# Designing a minibinder against the methyltransferase RsmD

The target is 16S rRNA (guanine(966)-N(2))-methyltransferase RsmD from Bacillota.

Target sequence: MIKVIGGEFRGRSLASVPGESTRPPLARVRAAVANILAGYIEGASVLDLFAGTGSYSIELISRGARSATCIDKNPKAVETVRRNLASLGIEDRVRLITGDATRIVDLLEKSGCRYEIILVAPPYFTELDEKTMEILGRSPLVDPAGIVVLQQHRRERMEEKWGRLSLRKTYSYGDTRISTYLPDLSDNA

Starting binder sequence: QKEIIAAYEEVVADFEATPEPSPALKKIFSITEAQFAEFMKNPTSQNASKLKRAMLRFEITLEQQ

Computed backbone of the complex, before any changes:
């Protein structure tokens, strides 16, 4: 059972993905990520590249984010997010996309989209963490005053820099590592 | 509105007090100035939020210098 931890929808329950054995982030990790992001949340556009049940994005909207784009390649996950949004009455604040996050990033770039918060929480030990961060590191999707949150298992490879994204801080919660990255403000031109 | 203007004035003071500001600090200060101008022209909650995030990034960048 997944609950919204803070904000407008505190205490509301979210449905799990049917037939899925993967675990959503622990409640303490979701709360910790929201606290790390406290200065970024209000009015923010959020991109959630591996949405699962939508628990991260819904938590941020509950705490004042303006909107989210939620991506997951599993159609059952996307349908679960849709149901959770409907139950909360916020479907119109979230764009849902079924697809490969690494390909969808290219489409969002061509549309001129910018995000203040990007969440990268792929399944552990799939190398999707590295592939996604490499693409984001050469992408203009992150607002100059924005932030990228990377969730990894503590034993996965950590980098201080992904293209134009530089590590700001790391946080440990058991086997979960949360890393934050900021876009470089330097210009090579 | 008064509180955000006061916070911006602190950013300006901190920038003016910085000897030889880095290119990164100069860039975020320029972004913050543009966001402040937009907030003053159109003081929506969205523009307030954009300005606050720019000022947060300025503070982070200043501390890293």
């Amino acid at each position: 059972m997944i609950k919204v931890i803070g904000g407008e929808f505190r205490g509301r329950s979210l449905a799990s993905v049917p037939g899925e054995s993967t675990r959503p982030p622990l409640a303490r990790v979701r709360a910790a990520v929201a606290n790390i992001l406290a200065g970024y949340i209000e009015g923010a556009s959020v991109l959630d590249l591996f949405a699962g049940t939508g628990s991260y994005s819904i938590e941020l909207i509950s705490r004042g984010a303006r909107s989210a784009t939620c991506i997951d390649k599993n159609p059952k996950a996307v349908e679960t997010v849709r149901r959770n949004l409907a139950s909360l009455g916020i479907e119109d604040r979230v764009r849902l996309i079924t697809g490969d996050a690494t390909r969808i990033v290219d489409l969002l770039e061509k549309s001129g989209c910018r995000y203040e918060i990007i969440l990268v929480a792929p399944p552990y030990f799939t190398e999707l963490d590295e592939k996604t961060m490499e693409i984001l590191g050469r992408s203009p999707l992150v607002d100059p005053a924005g932030i990228v949150v990377l969730q990894q298992h503590r034993r996965e490879r950590m980098e201080e820099k992904w293209g134009r994204l530089s590590l700001r801080k790391t946080y440990s919660y058991g086997d979960t590592r949360i890393s934050t990255y900021l876009p470089d403000l330097s210009d090579n031109a | 509105q008064k509180e955000i203007i006061a916070a911006y004035e602190e950013v300006v003071a901190d920038f003016e007090a910085t000897p030889e500001p880095s290119p990164a600090l100069k860039k975020i200060f320029s972004i913050t100035e543009a966001q402040f101008a937009e907030f003053m022209k159109n003081p929506t909650s969205q523009n307030a939020s954009k300005l606050k995030r720019a000022m947060l990034r300025f503070e982070i960048t200043l501390e890293q210098q």

All structures and binding outcomes here are computed predictions, and none has been checked by experiment.

## 1. A24->V and I60->S

Together, A24->V and I60->S presumably make the binder far inferior to the template, the best design so far, which for now is the starting sequence. In the template, A24 on the binder's second helix rests against target L185, and I60 on the third helix lies against target R168 and L182. The candidate cannot be placed reliably on the target. Valine may crowd L185, and the small, polar serine may give up useful hydrophobic contact, but the paired change cannot separate these effects.

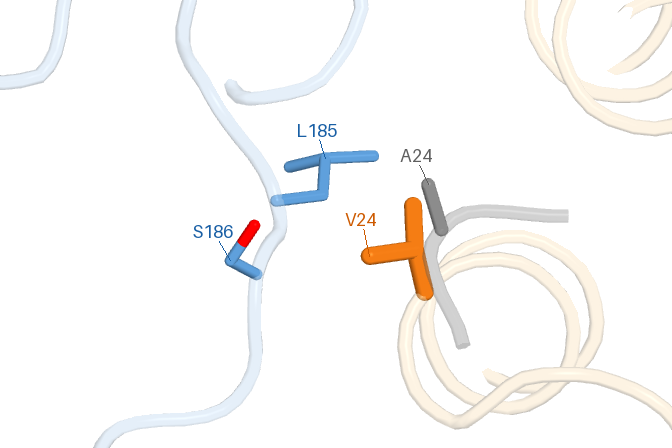
A24->V beside target L185 and S186, with the old side chain in gray, the new one in orange and target residues in blue. These views use one predicted model apiece and draw its polar contacts as dashes; the text counts only contacts that most of the models share.

## 2. A24->Y

The binder is altered by A24->Y, and its predicted grip on the target is greatly loosened. No dependable binding arrangement emerges, and this time a single replacement is responsible. Alanine meets target L185 with only a methyl group, so a reasonable inference is that there is too little room for an aromatic ring.

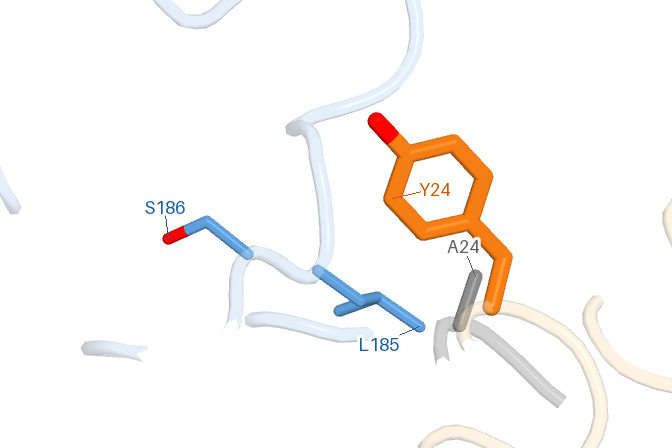
A24->Y with target L185 and S186.

## 3. S49->A and E63->A

With S49->A and E63->A, engagement with the target likely intensifies. Both positions lie on the binder's third helix. S49 hydrogen-bonds to the backbone of target E42, whereas A49 simply nestles against that loop residue. Position 63 has no lasting contact before or after. Alanine favors helices, and removing a glutamate may suit a target surface with several acidic residues, but neither replacement can claim the gain alone. Both are carried into the new template.

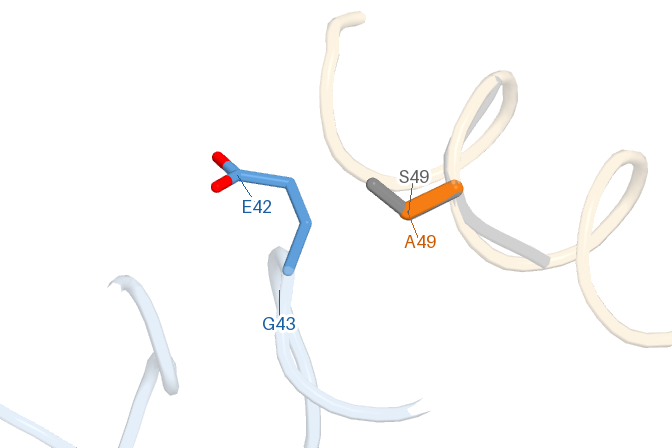
S49->A with target E42 and G43.

## 4. I28->V

Predicted affinity after I28->V stands below that of the template. Valine still touches target L185 from the second helix, but it is one carbon shorter and probably covers the leucine less completely. Elsewhere, binder R53 loses contact with target A44. Keeping a contact is evidently no guarantee of keeping its quality, and I28 stays.

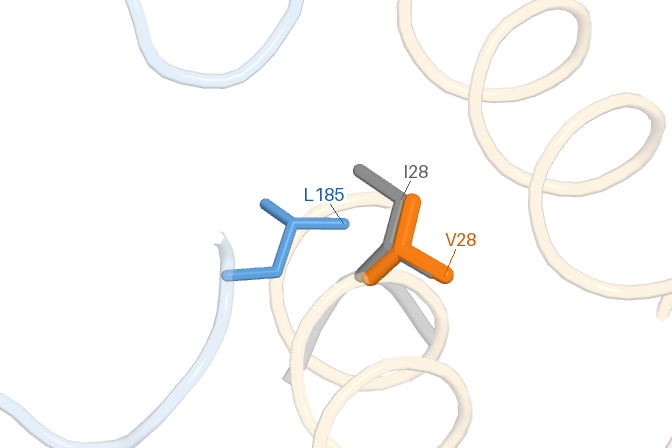
I28->V with target L185.

## 5. Q35->R

The Q35->R candidate is predicted to bind more tightly than the template. Q35, on the second helix, has no persistent partner. Arginine is longer and positively charged, and it forms a salt bridge with D143 in a target loop, which plausibly explains the gain. Binder R53 again lacks its contact with target A44, so that contact appears dispensable. R35 joins the template.

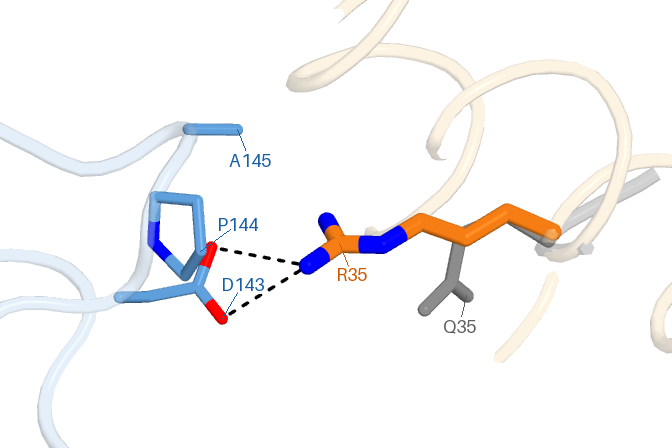
Q35->R with target D143, P144 and A145.

## 6. R35->A and R57->F

In terms of binding, R35->A with R57->F presumably leaves the binder far behind the template. The model finds no trustworthy placement for it. Alanine cannot keep the salt bridge to target D143. Binder R57, on the third helix, normally hydrogen-bonds to the backbone of target P144 and P183 while lying against A145, L182 and L185. Phenylalanine offers hydrophobic surface but no side-chain hydrogen-bond donor. Earlier templates settled on the target without R35, so suspicion falls mainly on R57->F, although it is not tested alone.

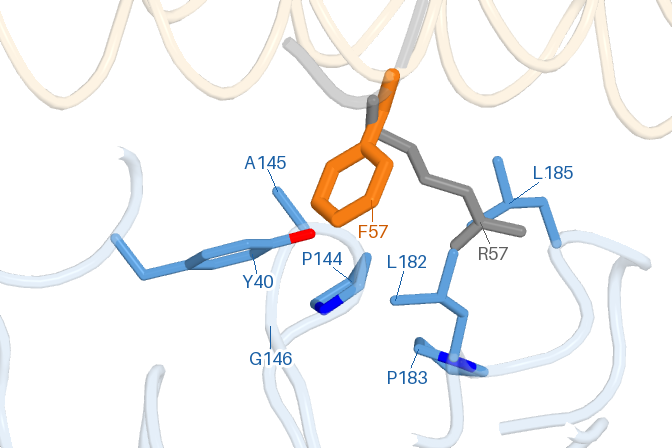
R57->F among target residues including Y40, P144, A145, L182, P183 and L185.

## 7. Q1->N

The binder is altered by Q1->N, and its modelled grip stays about as it was. Neither amide side chain keeps any contact with the target from this position at the start of the chain, so little change is unsurprising. The template retains Q1.

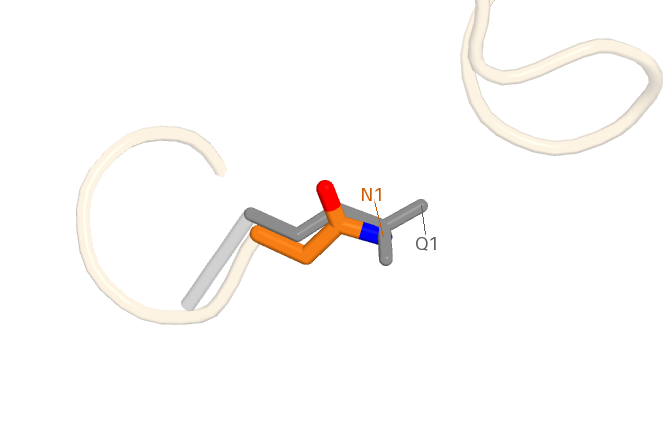
Q1->N, with no target residue near enough to be drawn.

## 8. K27->R and R57->L

After K27->R and R57->L, engagement likely fades sharply. The candidate has no well-defined position on the target. Binder K27 normally leans on target L185 from the second helix, and arginine preserves its charge and long stem. Leucine at 57 is the more drastic change, since it cannot donate the side-chain hydrogen bonds that arginine makes to target P144 and P183. That is the likelier cause, though a contribution from R27 remains possible.

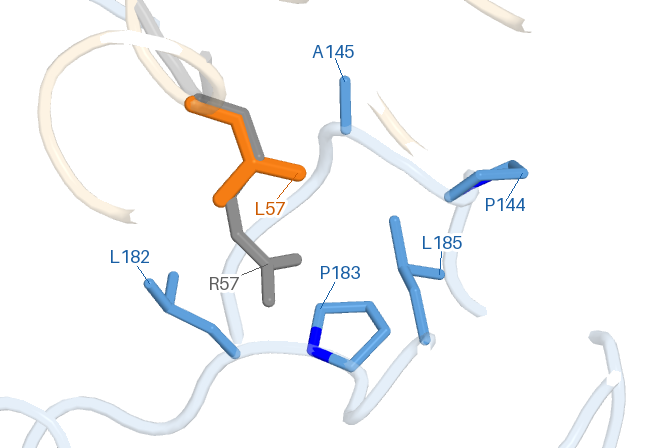
R57->L with target P144, A145, L182, P183 and L185.

## 9. I31->V

Computed affinity after I31->V falls short of the template's. I31, on the second helix, sits against the ring of target P144, and the shorter valine no longer holds that contact. Binder R53 regains its contact with target A44, but this does not make up the difference. As at position 28, the full reach of isoleucine seems to matter, and I31 is kept.

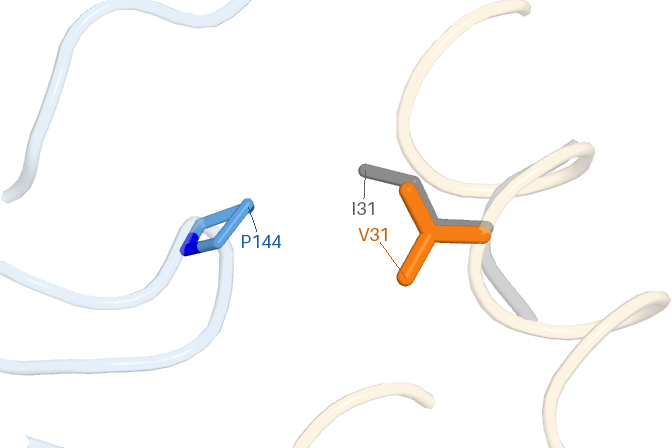
I31->V with target P144.

## 10. Q1->N and K50->N

The candidate carrying Q1->N and K50->N is expected to bind more tightly than the template. Neither binder position has a sustained target contact before or after. Because Q1->N alone made little difference on this same template, K50->N on the third helix is the probable source of the gain. Its neighbor A49 picks up the contact with target E42 again, which suggests a subtle repositioning, but the contacts do not really explain the result. Both replacements enter the template.

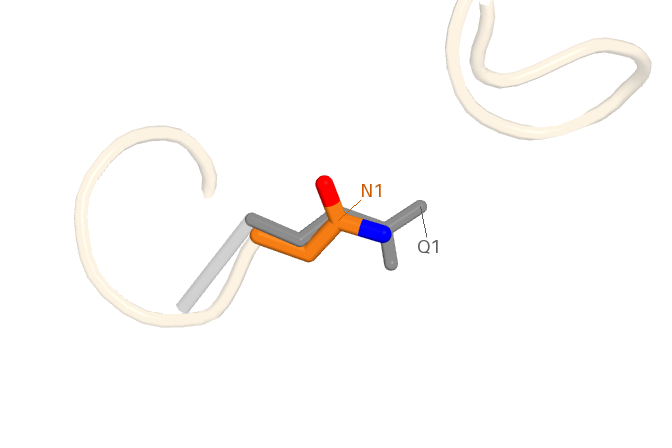
Q1->N, which lies too far from the target for any target residue to appear.

## 11. L56->A and R57->L

The pair L56->A and R57->L presumably makes the binder far inferior to the template. No convincing complex is modelled. Binder L56 normally covers G39 and Y40 on a target helix, where glycine's lack of a side chain lets a bulky partner come close. Alanine probably cannot fill that space, while leucine at 57 again forfeits arginine's hydrogen bonds to the target backbone. Either loss could matter, and their shares are unknown.

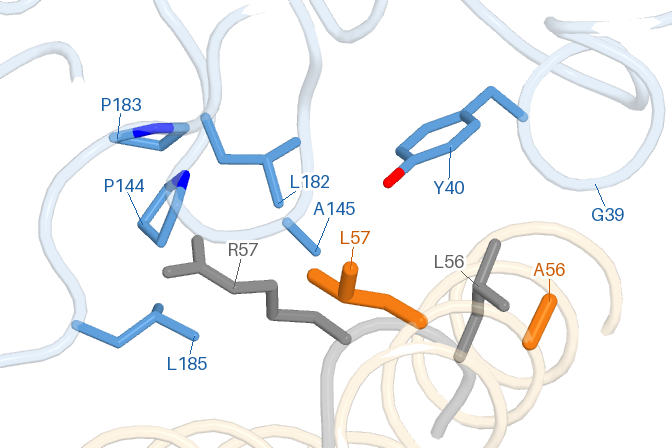
R57->L and L56->A with target G39, Y40, P144, A145, L182, P183 and L185.

## 12. Q46->W and R57->W

The binder is altered by Q46->W and R57->W, and its predicted hold becomes much weaker. Where it would sit on the target is uncertain. In the current template, Q46 on the third helix touches target G43 and R66, hydrogen-bonding to the backbone of the former and also to the latter. Tryptophan is bulky and rigid, and its ring NH is unlikely to reproduce the bonding of either Q46 or R57. Both polar sites are disturbed at once, so neither can be singled out.

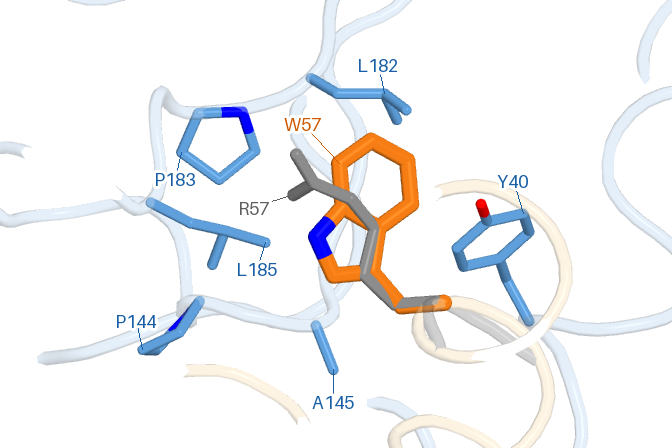
R57->W, with the candidate laid onto the earlier design's pose, near target Y40, P144, A145, L182, P183 and L185.

## 13. I31->R and Q46->I

With I31->R and Q46->I, engagement likely drops steeply. This candidate also lacks a reliable bound arrangement, even though binder R57 is intact. A charged side chain replaces the hydrophobic partner of target P144, and a hydrophobic one replaces the hydrogen-bonding partner of target G43 and R66. Each looks like a chemical mismatch, though only their combined effect is seen.

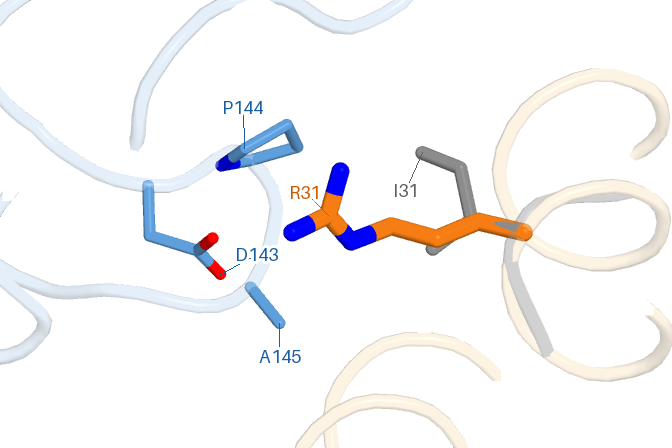
I31->R, with the candidate superimposed on the earlier design's pose, beside target D143, P144 and A145.

## 14. K27->Y and A49->R

The candidate with K27->Y and A49->R is predicted to bind far less tightly than the template. Yet Y27 keeps the contact with target L185 and also reaches N188, while R49 stays against target E42 and adds a salt bridge to it. These contacts do not account for the decline. The larger side chains may strain the overall fit, but whatever the cause, added contacts need not improve a design.

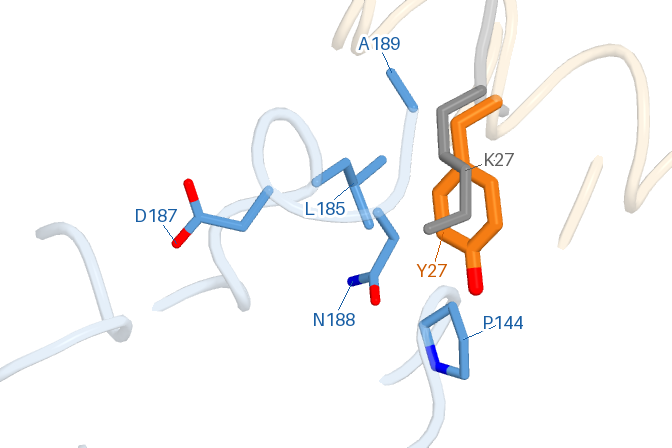
K27->Y with target P144, L185, D187, N188 and A189.

## 15. R35->K and R57->Y

Expected affinity after R35->K and R57->Y stands far below that of the template. The binder finds no credible seat on the target. Lysine retains a positive charge that could in principle pair with target D143. Tyrosine has a hydroxyl, but it lacks the flexible reach and multiple donors with which arginine binds the backbone of target P144 and P183. Losing R57 is again the stronger suspect, so this says little about lysine at 35.

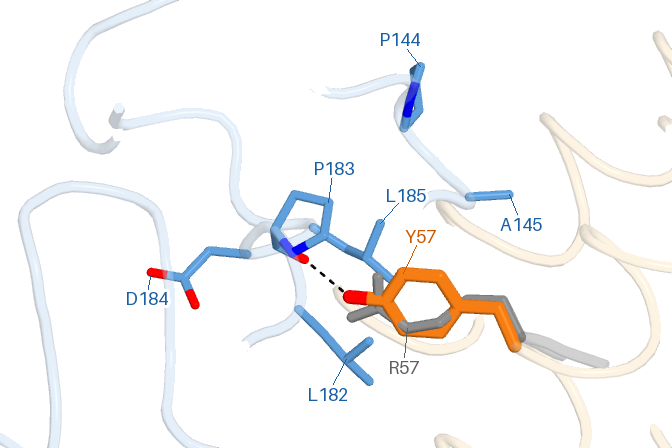
R57->Y with target P144, A145, L182, P183, D184 and L185.

## 16. Q46->N

In terms of binding the target, Q46->N presumably makes the binder inferior to the template. Asparagine keeps the hydrogen bond to target R66, but loses the bond to the G43 backbone and the close packing against both residues. Binder A49 also loses touch with target E42. The amide group is unchanged, so glutamine's extra methylene is probably what lets it serve both partners. Q46 is retained.

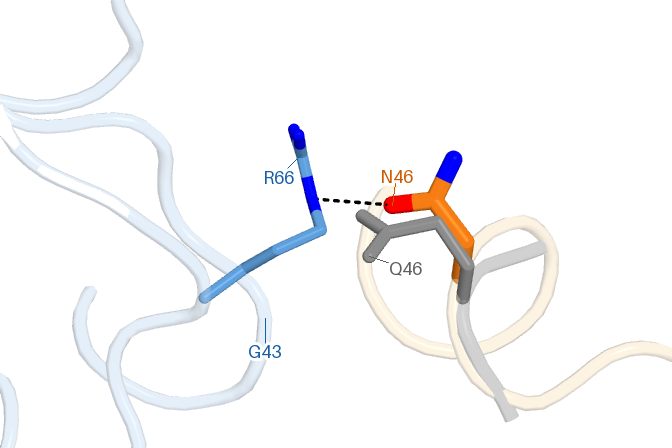
Q46->N with target G43 and R66.

## What the predictions favor for RsmD

The best design is candidate 10, which carries Q1->N, Q35->R, S49->A, K50->N and E63->A. It is predicted to bind far better than the starting design, and its interface is modelled with confidence.

Final binder sequence: NKEIIAAYEEVVADFEATPEPSPALKKIFSITEARFAEFMKNPTSQNAANLKRAMLRFEITLAQQ

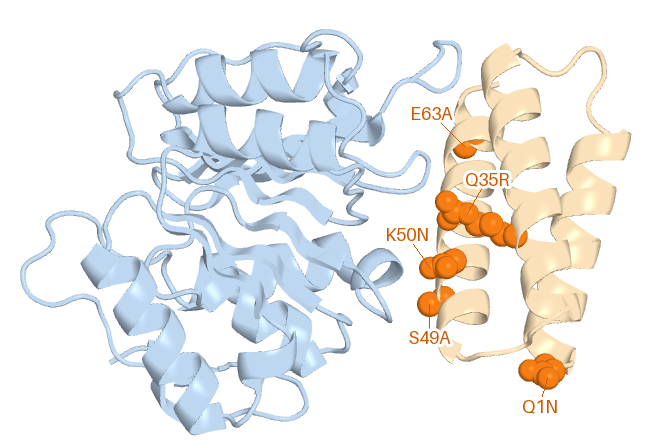
The final complex, with the target in pale blue, the binder in pale orange and the side chains that differ from the start as orange spheres.

On the binder's second helix, the predictions favor a closely fitted hydrophobic surface. A small alanine at 24, the stem of K27 and a full-length isoleucine at 28 meet target L185, and isoleucine at 31 reaches target P144. Arginine at 35 adds a helpful salt bridge to target D143.

On the third helix, they favor side chains that hydrogen-bond to the target's backbone. Glutamine at 46 spans target G43 and R66, and arginine at 57 binds target P144 and P183. Every candidate lacking R57 fares far worse, although each also carries a second replacement. R53, never varied, binds the backbone of target Y40 and E42. L56 covers target G39 and Y40, and I60 meets target R168 and L182, but the evidence for keeping these two comes only from paired changes. Alanine at 49 and 63, favored as a pair, and asparagine at 50 are worth keeping even though the reasons are unclear.

The predictions argue against bulk at 24, shorter side chains at 28, 31 or 46, aliphatic or aromatic substitutes for R57, and enlarging 27 and 49 together merely to gain contacts.